The binder covers a mostly helical surface of a winged helix-turn-helix domain-containing protein from Mycobacteriaceae. This surface runs from an acidic patch, across a hydrophobic stretch flanked by arginines, to a loop near the end of the chain. Nothing here comes from measurement: every structure and outcome is a computed prediction.

Target sequence: MSETALTRLAANAALYRVQKRELDRAIYQAATDSGLTHTQISDIVGVYSVPAVQRILRRFTDDPSQLEQAPAEIIDRHVAGLIDGDEMMNQLLNRQYSFGAPASVGGVATDAYKAGSWDDIEIAFCKGQLGEAEFRQLATRHLRRRVSVPASRRHEPLS

Starting minibinder: SSEELRQFYMKLFEIGIEVMKENGWTKEQMEEFLKPDNPELKKIFPKLDLKEGFEFFKKYMASQ

Predicted structure:
Amino acid sequence: MSETALTRLAANAALYRVQKRELDRAIYQAATDSGLTHTQISDIVGVYSVPAVQRILRRFTDDPSQLEQAPAEIIDRHVAGLIDGDEMMNQLLNRQYSFGAPASVGGVATDAYKAGSWDDIEIAFCKGQLGEAEFRQLATRHLRRRVSVPASRRHEPLS
Amino acid sequence: SSEELRQFYMKLFEIGIEVMKENGWTKEQMEEFLKPDNPELKKIFPKLDLKEGFEFFKKYMASQ
Repeated sequence: MSETALTRLAANAALYRVQKRELDRAIYQAATDSGLTHTQISDIVGVYSVPAVQRILRRFTDDPSQLEQAPAEIIDRHVAGLIDGDEMMNQLLNRQYSFGAPASVGGVATDAYKAGSWDDIEIAFCKGQLGEAEFRQLATRHLRRRVSVPASRRHEPLS
Repeated sequence: SSEELRQFYMKLFEIGIEVMKENGWTKEQMEEFLKPDNPELKKIFPKLDLKEGFEFFKKYMASQ
């Protein structure tokens, strides 16, 4: 398979992931904002059964952060050719990140081992979707936000 | 590539030390926070050898 063919395959796969995420969010909006039934949504979409629609809606209810554009989605838009590298980096630099959480408390089944959004950046770097300079820039900004004030000297509420 | 990633995380750890200093952290505050057994540190640097990081911190501060 040629390098151009591999690039086109990666771009098509990234585009599919972007469109799927956008469709899933549109399904959520149809149910919550427009009041459509799950059967109506299934009929309109044409490719999801009622149980599939219900699973999508439950996923957003269980984790509303998935309504926000994840860092992996921003990177996929770049891989798909929908945005250039400067726009990708602008979006990645101007968002907040969470780290993955270890086991929080035994018996909490919802998010005890939930990955943080920063994990998307590390994965993208390991896959070669982000270069060293891009990763360094993101990591530096993220660290500056994380270690801004010592706990014993923390007296400023927000700024 | 594993060694490359390790070295990259060590450089990010150094940047973290510089940021703490810029934000008014004392050496004592940094030393306590950067101990390898601090569970908050593992959340920030999950891929870093924390013992190696702490040894680096001690050398870094001695050179200041």

Below, residues numbered up to 64 are the binder's, and higher numbers are the target's. Each round alters the running best, initially the starting design, and substitutions carry forward only where stated.

## Round 1: W25F

Binder loop residue W25 rests against target V149 and P150. Is W25F deleterious to binding?

Prediction: No, it is neutral. The smaller ring meets V147 instead, and the binder shifts. E18 gains a salt bridge to R136, while Y9 loses E122 and F45 loses L143, changes that may offset one another.

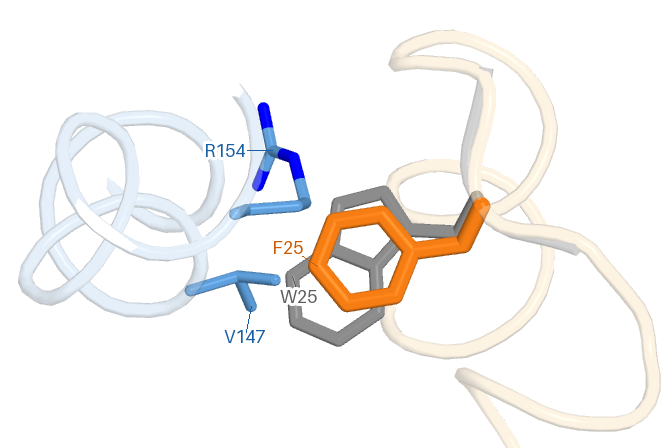
W25F near target V147 and R154, with the old binder overlaid on the new pose, the old side chain gray, the new one orange and target residues blue. These views use one predicted model apiece and draw its polar contacts as dashes; the text goes by what most predictions agree on, which may be fewer bonds.

## Round 2: L12V

L12, on the binder's first helix, touches target F135, A139 and L143. Does L12V leave the target bound more firmly than the running best does?

Prediction: No, just as firmly. The shorter valine reaches only F135, and the Y9–E122 and F45–L143 contacts disappear. A new E18–R136 salt bridge and N23–R144 hydrogen bond may compensate.

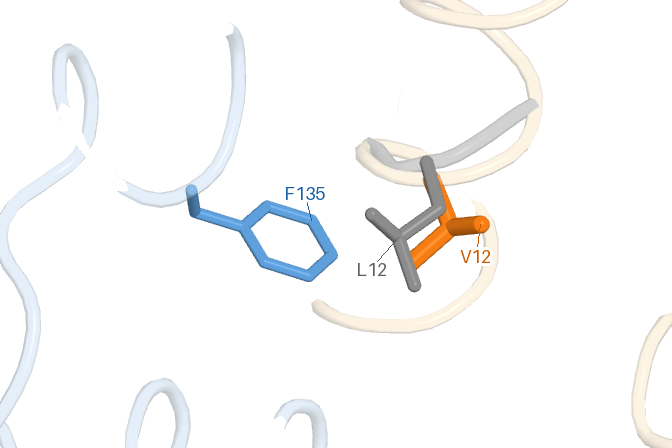
L12V beside target F135, with the old binder overlaid on the new pose.

## Round 3: F45W

F45, in a binder loop, lies against target L143. Is the F45W variant predicted to bind more strongly?

Prediction: No, it appears comparable. The bulkier tryptophan finds no lasting contact, the binder shifts, and Y9 parts from E122. The E18–R136 salt bridge appears again, perhaps balancing these losses.

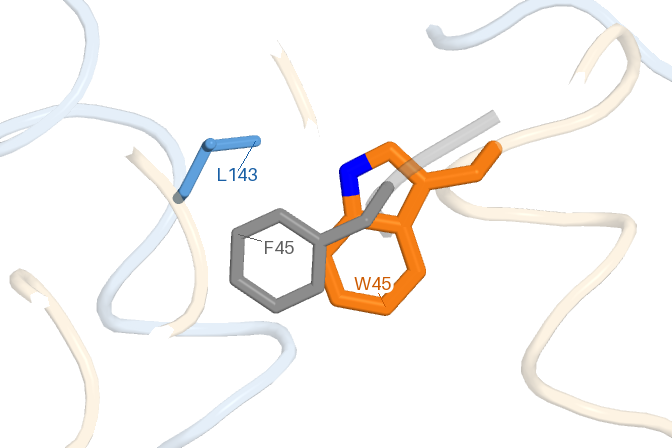
F45W beside target L143.

## Round 4: Q29E/I44L

Q29, on the second helix, hydrogen-bonds to target S152, and I44, on the third, touches R146. Is binding diminished in the Q29E/I44L variant?

Prediction: No, it is enhanced, and both substitutions carry forward. E29 keeps the S152 bond, touches P150 and forms a salt bridge with R153. L44 reaches L143 as well as R146, and E18 pairs with R136. Complementary charge and broader hydrophobic contact could both help, but this round cannot separate them.

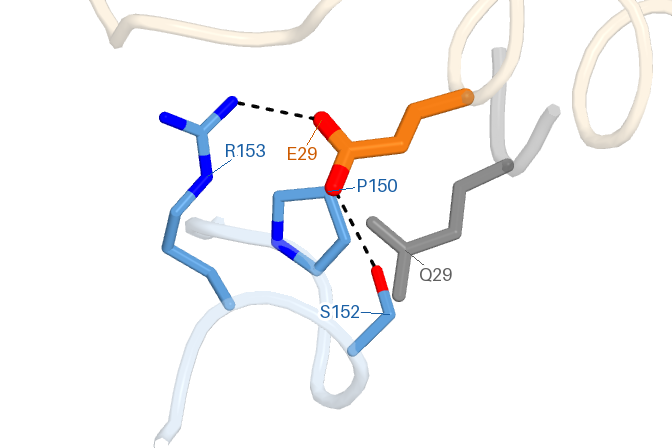
Q29E with target P150, S152 and R153.

## Round 5: K11L/M30I

K11, on the first helix, forms a salt bridge with target E132 and touches F135. M30, on the second, has no consistent target contact. Could K11L/M30I boost affinity?

Prediction: No, binding likely stays level. L11 sits against F125 and F135, while I30 stays out of the interface. The added hydrophobic contact may repay the lost salt bridge.

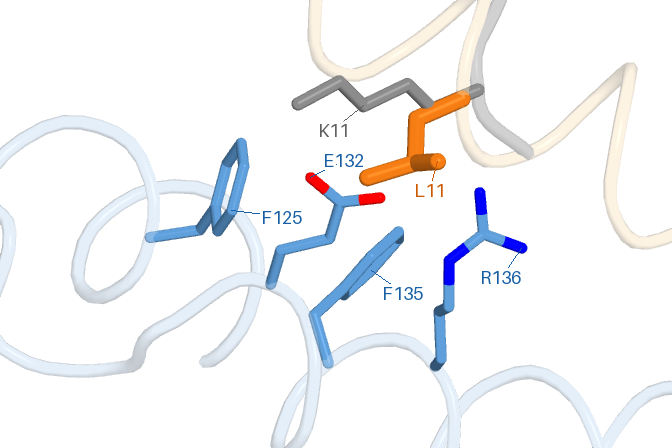
K11L with target F125, E132, F135 and R136.

## Round 6: N23K

N23, at the end of the first helix, hydrogen-bonds to the backbone of target V147. Would dropping N23K from the panel mean missing a better binder?

Prediction: Yes, it is expected to bind better, and it joins the running best. K23 lies along R144 and V147 and hydrogen-bonds to the backbone of both. Lysine's reach and positive tip probably suit the carbonyls exposed where the target helix ends. Elsewhere, L44 gains contact with V147, while V19 loses T140 and W25 loses V147.

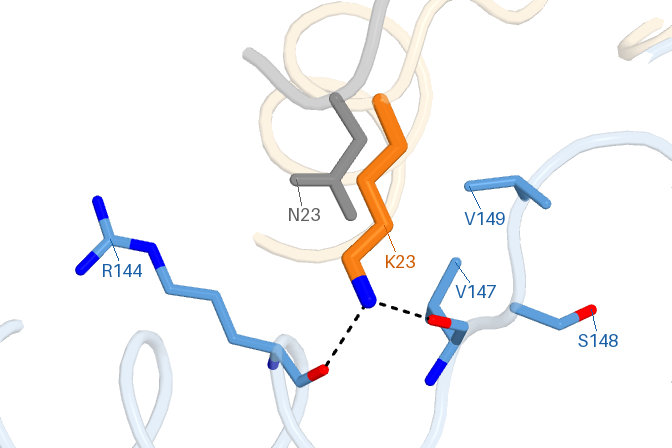
N23K with target R144, V147, S148 and V149.

## Round 7: E29M

E29 touches target P150, hydrogen-bonds to S152 and pairs with R153. Is E29M deleterious to binding?

Prediction: No, it is neutral. Methionine retains only P150, W25 loses V149, and K11 gains contact with E132. The polar links appear dispensable here, possibly because water competes for such partners and limits their net value.

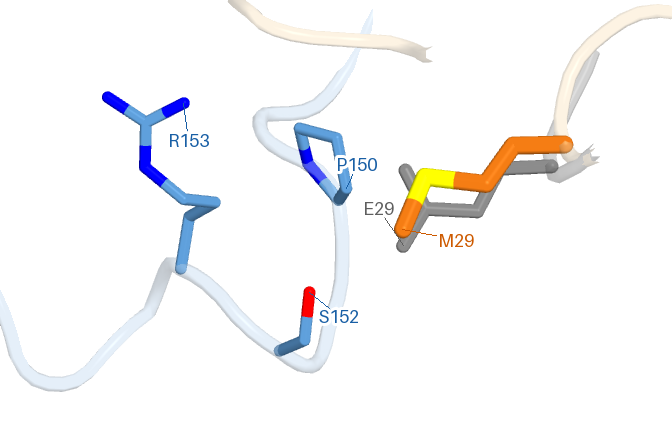
E29M with target P150, S152 and R153.

## Round 8: L5F

L5, early in the first helix, contacts target E122 and C126. Would L5F hold the target more firmly than the running best does?

Prediction: No, about as firmly. The ring touches only C126, and K47 loses its hydrogen bond to Y113. Extra hydrophobic bulk seems to offer little at this edge of the interface.

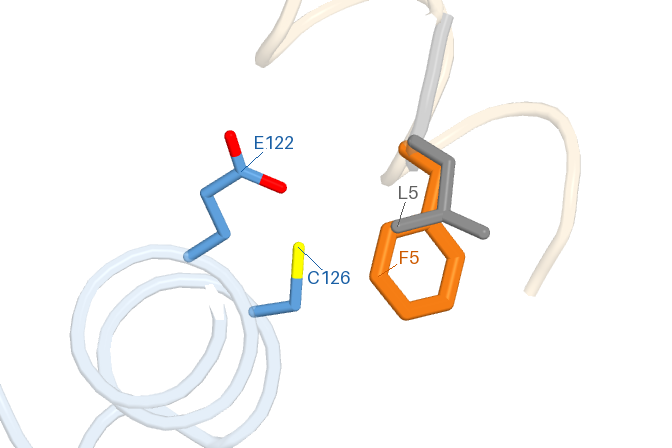
L5F beside target E122 and C126.

## Round 9: W25R

W25 now hydrogen-bonds to the backbone of target S148 while resting on V149 and P150. Is the W25R variant predicted to bind more strongly?

Prediction: No, it appears to bind more weakly. Arginine keeps the backbone bond but gives up V149 and P150. The E29–S152 and K47–Y113 hydrogen bonds also go, as does the L44–V147 contact. A flexible, charged chain probably cannot cover this nonpolar part of the loop as an aromatic ring does.

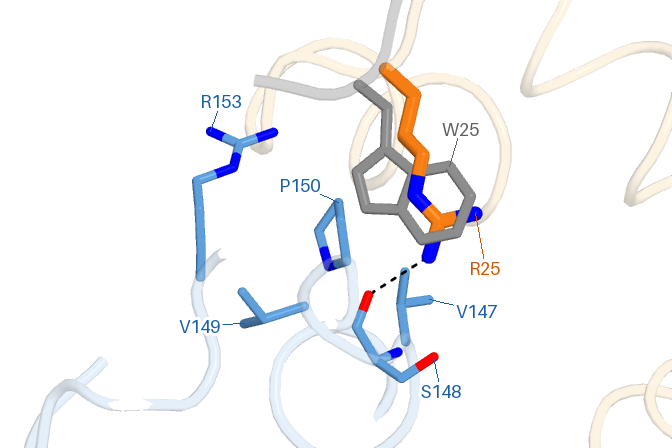
W25R with target V147, S148, V149, P150 and R153.

## Round 10: L5R

L5 sits against target E122 and C126. Is binding diminished in the L5R variant?

Prediction: No, it is undiminished. Arginine touches E122, and L12 picks up A139. No salt bridge forms with E122, which may be why the complementary charge brings no advantage.

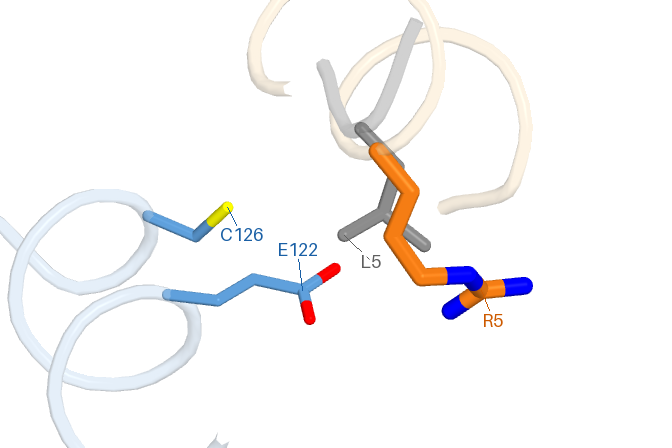
L5R beside target E122 and C126.

## Round 11: L5N

L5N puts a small polar side chain where leucine meets target E122 and C126. Could it raise affinity?

Prediction: No, binding likely stays level. Asparagine makes no persistent contact, Y9 no longer rests against E122, and K11 settles against E132. With aromatic, charged and polar replacements all tolerated, position 5 seems to contribute little.

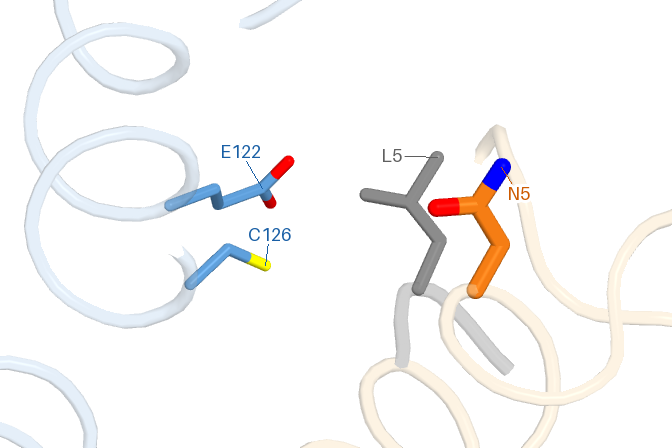
L5N with target E122 and C126.

## Round 12: F8K/K47Y

F8, on the first helix, contacts target E122, F125 and F135. Loop residue K47 touches and hydrogen-bonds to Y113 and forms salt bridges with D119 and E122. Would leaving out F8K/K47Y mean missing a better binder?

Prediction: No, modelled binding is about the same. K8 disengages from the target, and Y47 only leans on Y113. Y9 loses its hydrogen bond to E122, and K11 comes close to the like-charged R136. The contacts do not explain why these losses are tolerated.

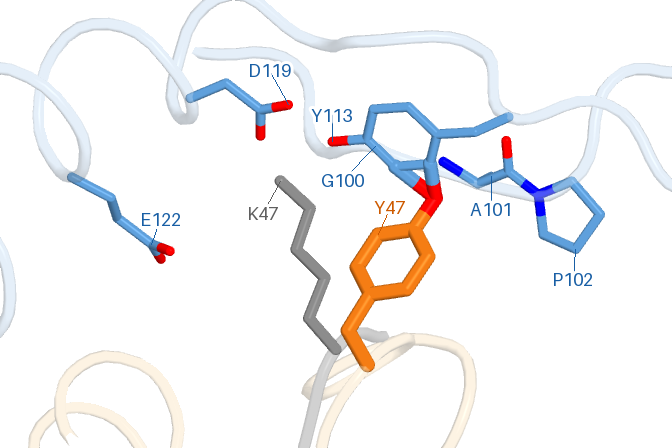
K47Y with target residues including Y113, D119 and E122.

## Round 13: F8H

The F8 ring lies among target E122, F125 and F135. Is F8H harmful to binding?

Prediction: No, it is neutral. Histidine keeps the same partners, although the Y9–E122 hydrogen bond is lost. Its smaller, more polar ring apparently fills the space adequately.

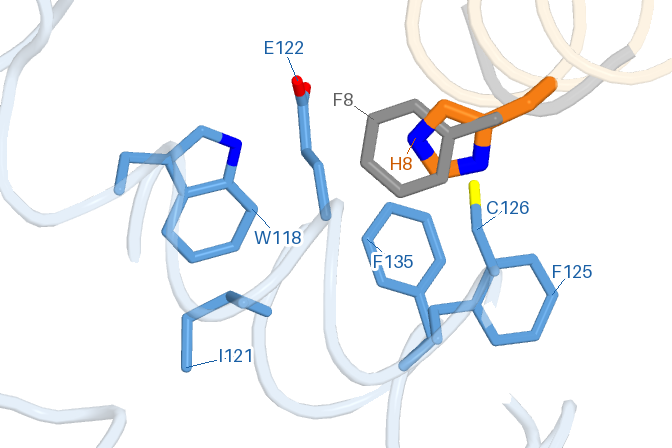
F8H with target residues including E122, F125 and F135.

## Round 14: T26Q

T26, in the loop after the first helix, has no stable contact with the target. Does T26Q give a firmer hold than the running best?

Prediction: No, the hold is just as firm. Glutamine only grazes R153, and E29 loses contact with P150. So slight a touch is probably too little to matter.

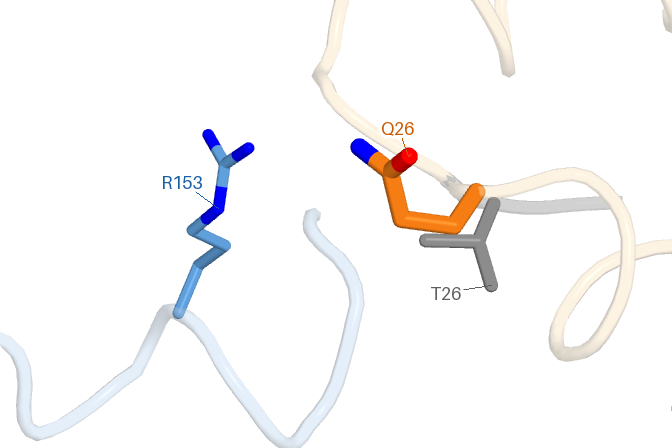
T26Q near target R153.

## Round 15: F8L

F8 presses against target E122, F125 and F135. Is the F8L variant predicted to bind more strongly?

Prediction: Yes, it appears to, and it becomes the running best. Leucine keeps the same partners. K11 gains contact with E132, L12 trades F135 for A139, and Y9 loses its hydrogen bond to E122. A compact, branched hydrophobe may fit against the target's rings better than phenylalanine or histidine, though the contacts alone do not establish this.

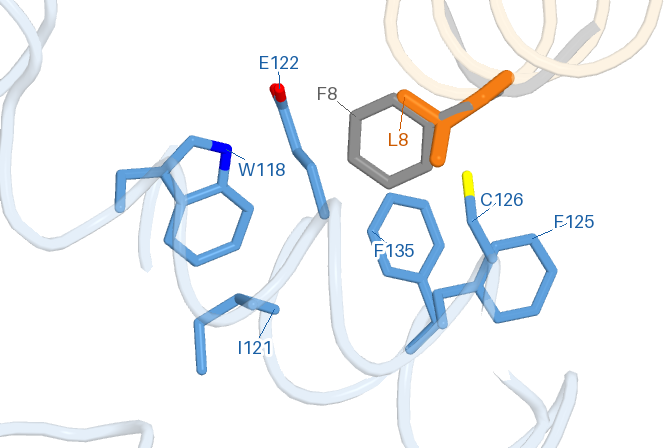
F8L with target residues including E122, F125 and F135.

## Round 16: W25F

In the running best, W25 still covers target V149 and P150 and hydrogen-bonds to the S148 backbone. Is binding diminished by W25F in this setting?

Prediction: No, it is undiminished. Phenylalanine cannot make the hydrogen bond but lies along V147, S148, V149 and P150, while L12 loses A139. Together with W25R, this suggests that covering the loop matters more than bonding to its backbone.

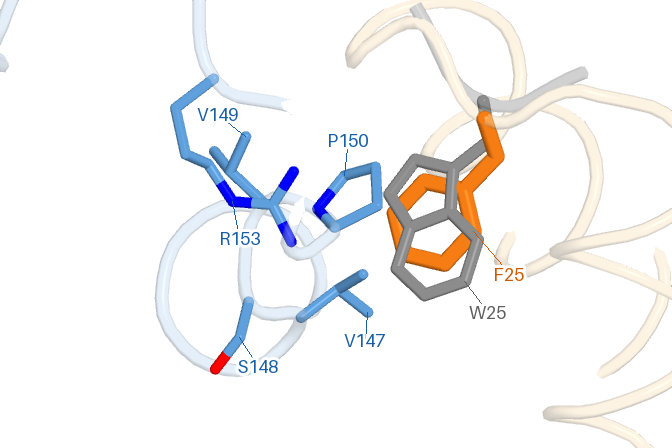
W25F with target V147, S148, V149, P150 and R153.

## Round 17: L44I

L44 nestles against target L143, R146 and V147. Could L44I, which restores the starting residue, boost affinity?

Prediction: No, binding likely stays level. Isoleucine only brushes those residues and F99, so close contact at this position seems unnecessary in this background.

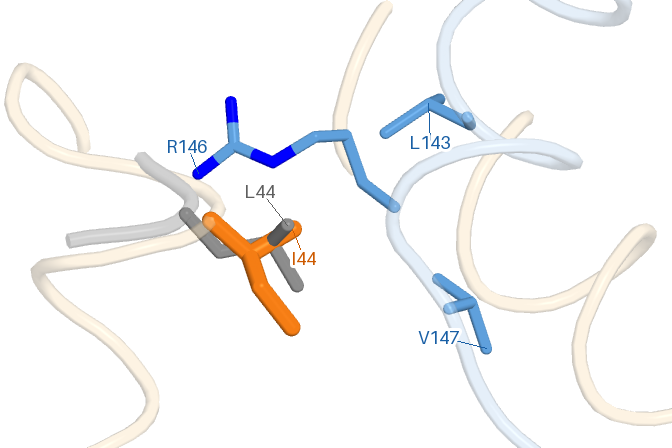
L44I with target L143, R146 and V147.

## What this target wants

The best design overall carries F8L/N23K/Q29E/I44L. It is predicted to bind far better than the start, with a confidently modelled interface.

Final sequence: SSEELRQLYMKLFEIGIEVMKEKGWTKEEMEEFLKPDNPELKKLFPKLDLKEGFEFFKKYMASQ

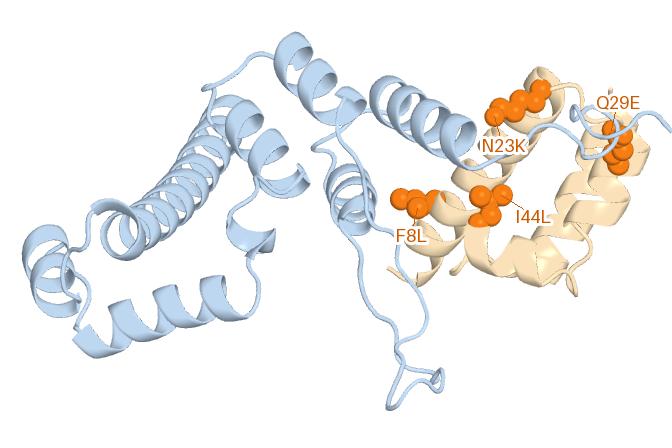
The final complex, with the target pale blue, the binder pale orange and side chains that differ from the start shown as orange spheres.

The predictions favor a first helix that presents a nonpolar face to the target's helices. Leucine is the best residue tried at position 8, against F125 and F135, and L12, I15 and V19 continue the strip over A139, L143 and V147. At position 23 they favor lysine, which reaches the backbone of R144 and V147. Positions 8 and 23 give the clearest evidence, since a substitution at each improves predicted binding on its own.

Around this core, the model pairs binder K11 with E132, E22 with R144, E29 with R153, and K47 with D119 and E122, although variants lacking some of these salt bridges fare about as well. E29 and L44 are favored as a pair, yet each can later be replaced without clear cost. Position 5 accepts varied chemistry, and larger side chains at 5, 26 and 45 bring no predicted gain.

At position 25, the predictions favor an aromatic ring, either tryptophan or phenylalanine, over the target loop from V147 to P150. The substitution to avoid is arginine there, which keeps a hydrogen bond but surrenders the nonpolar contact.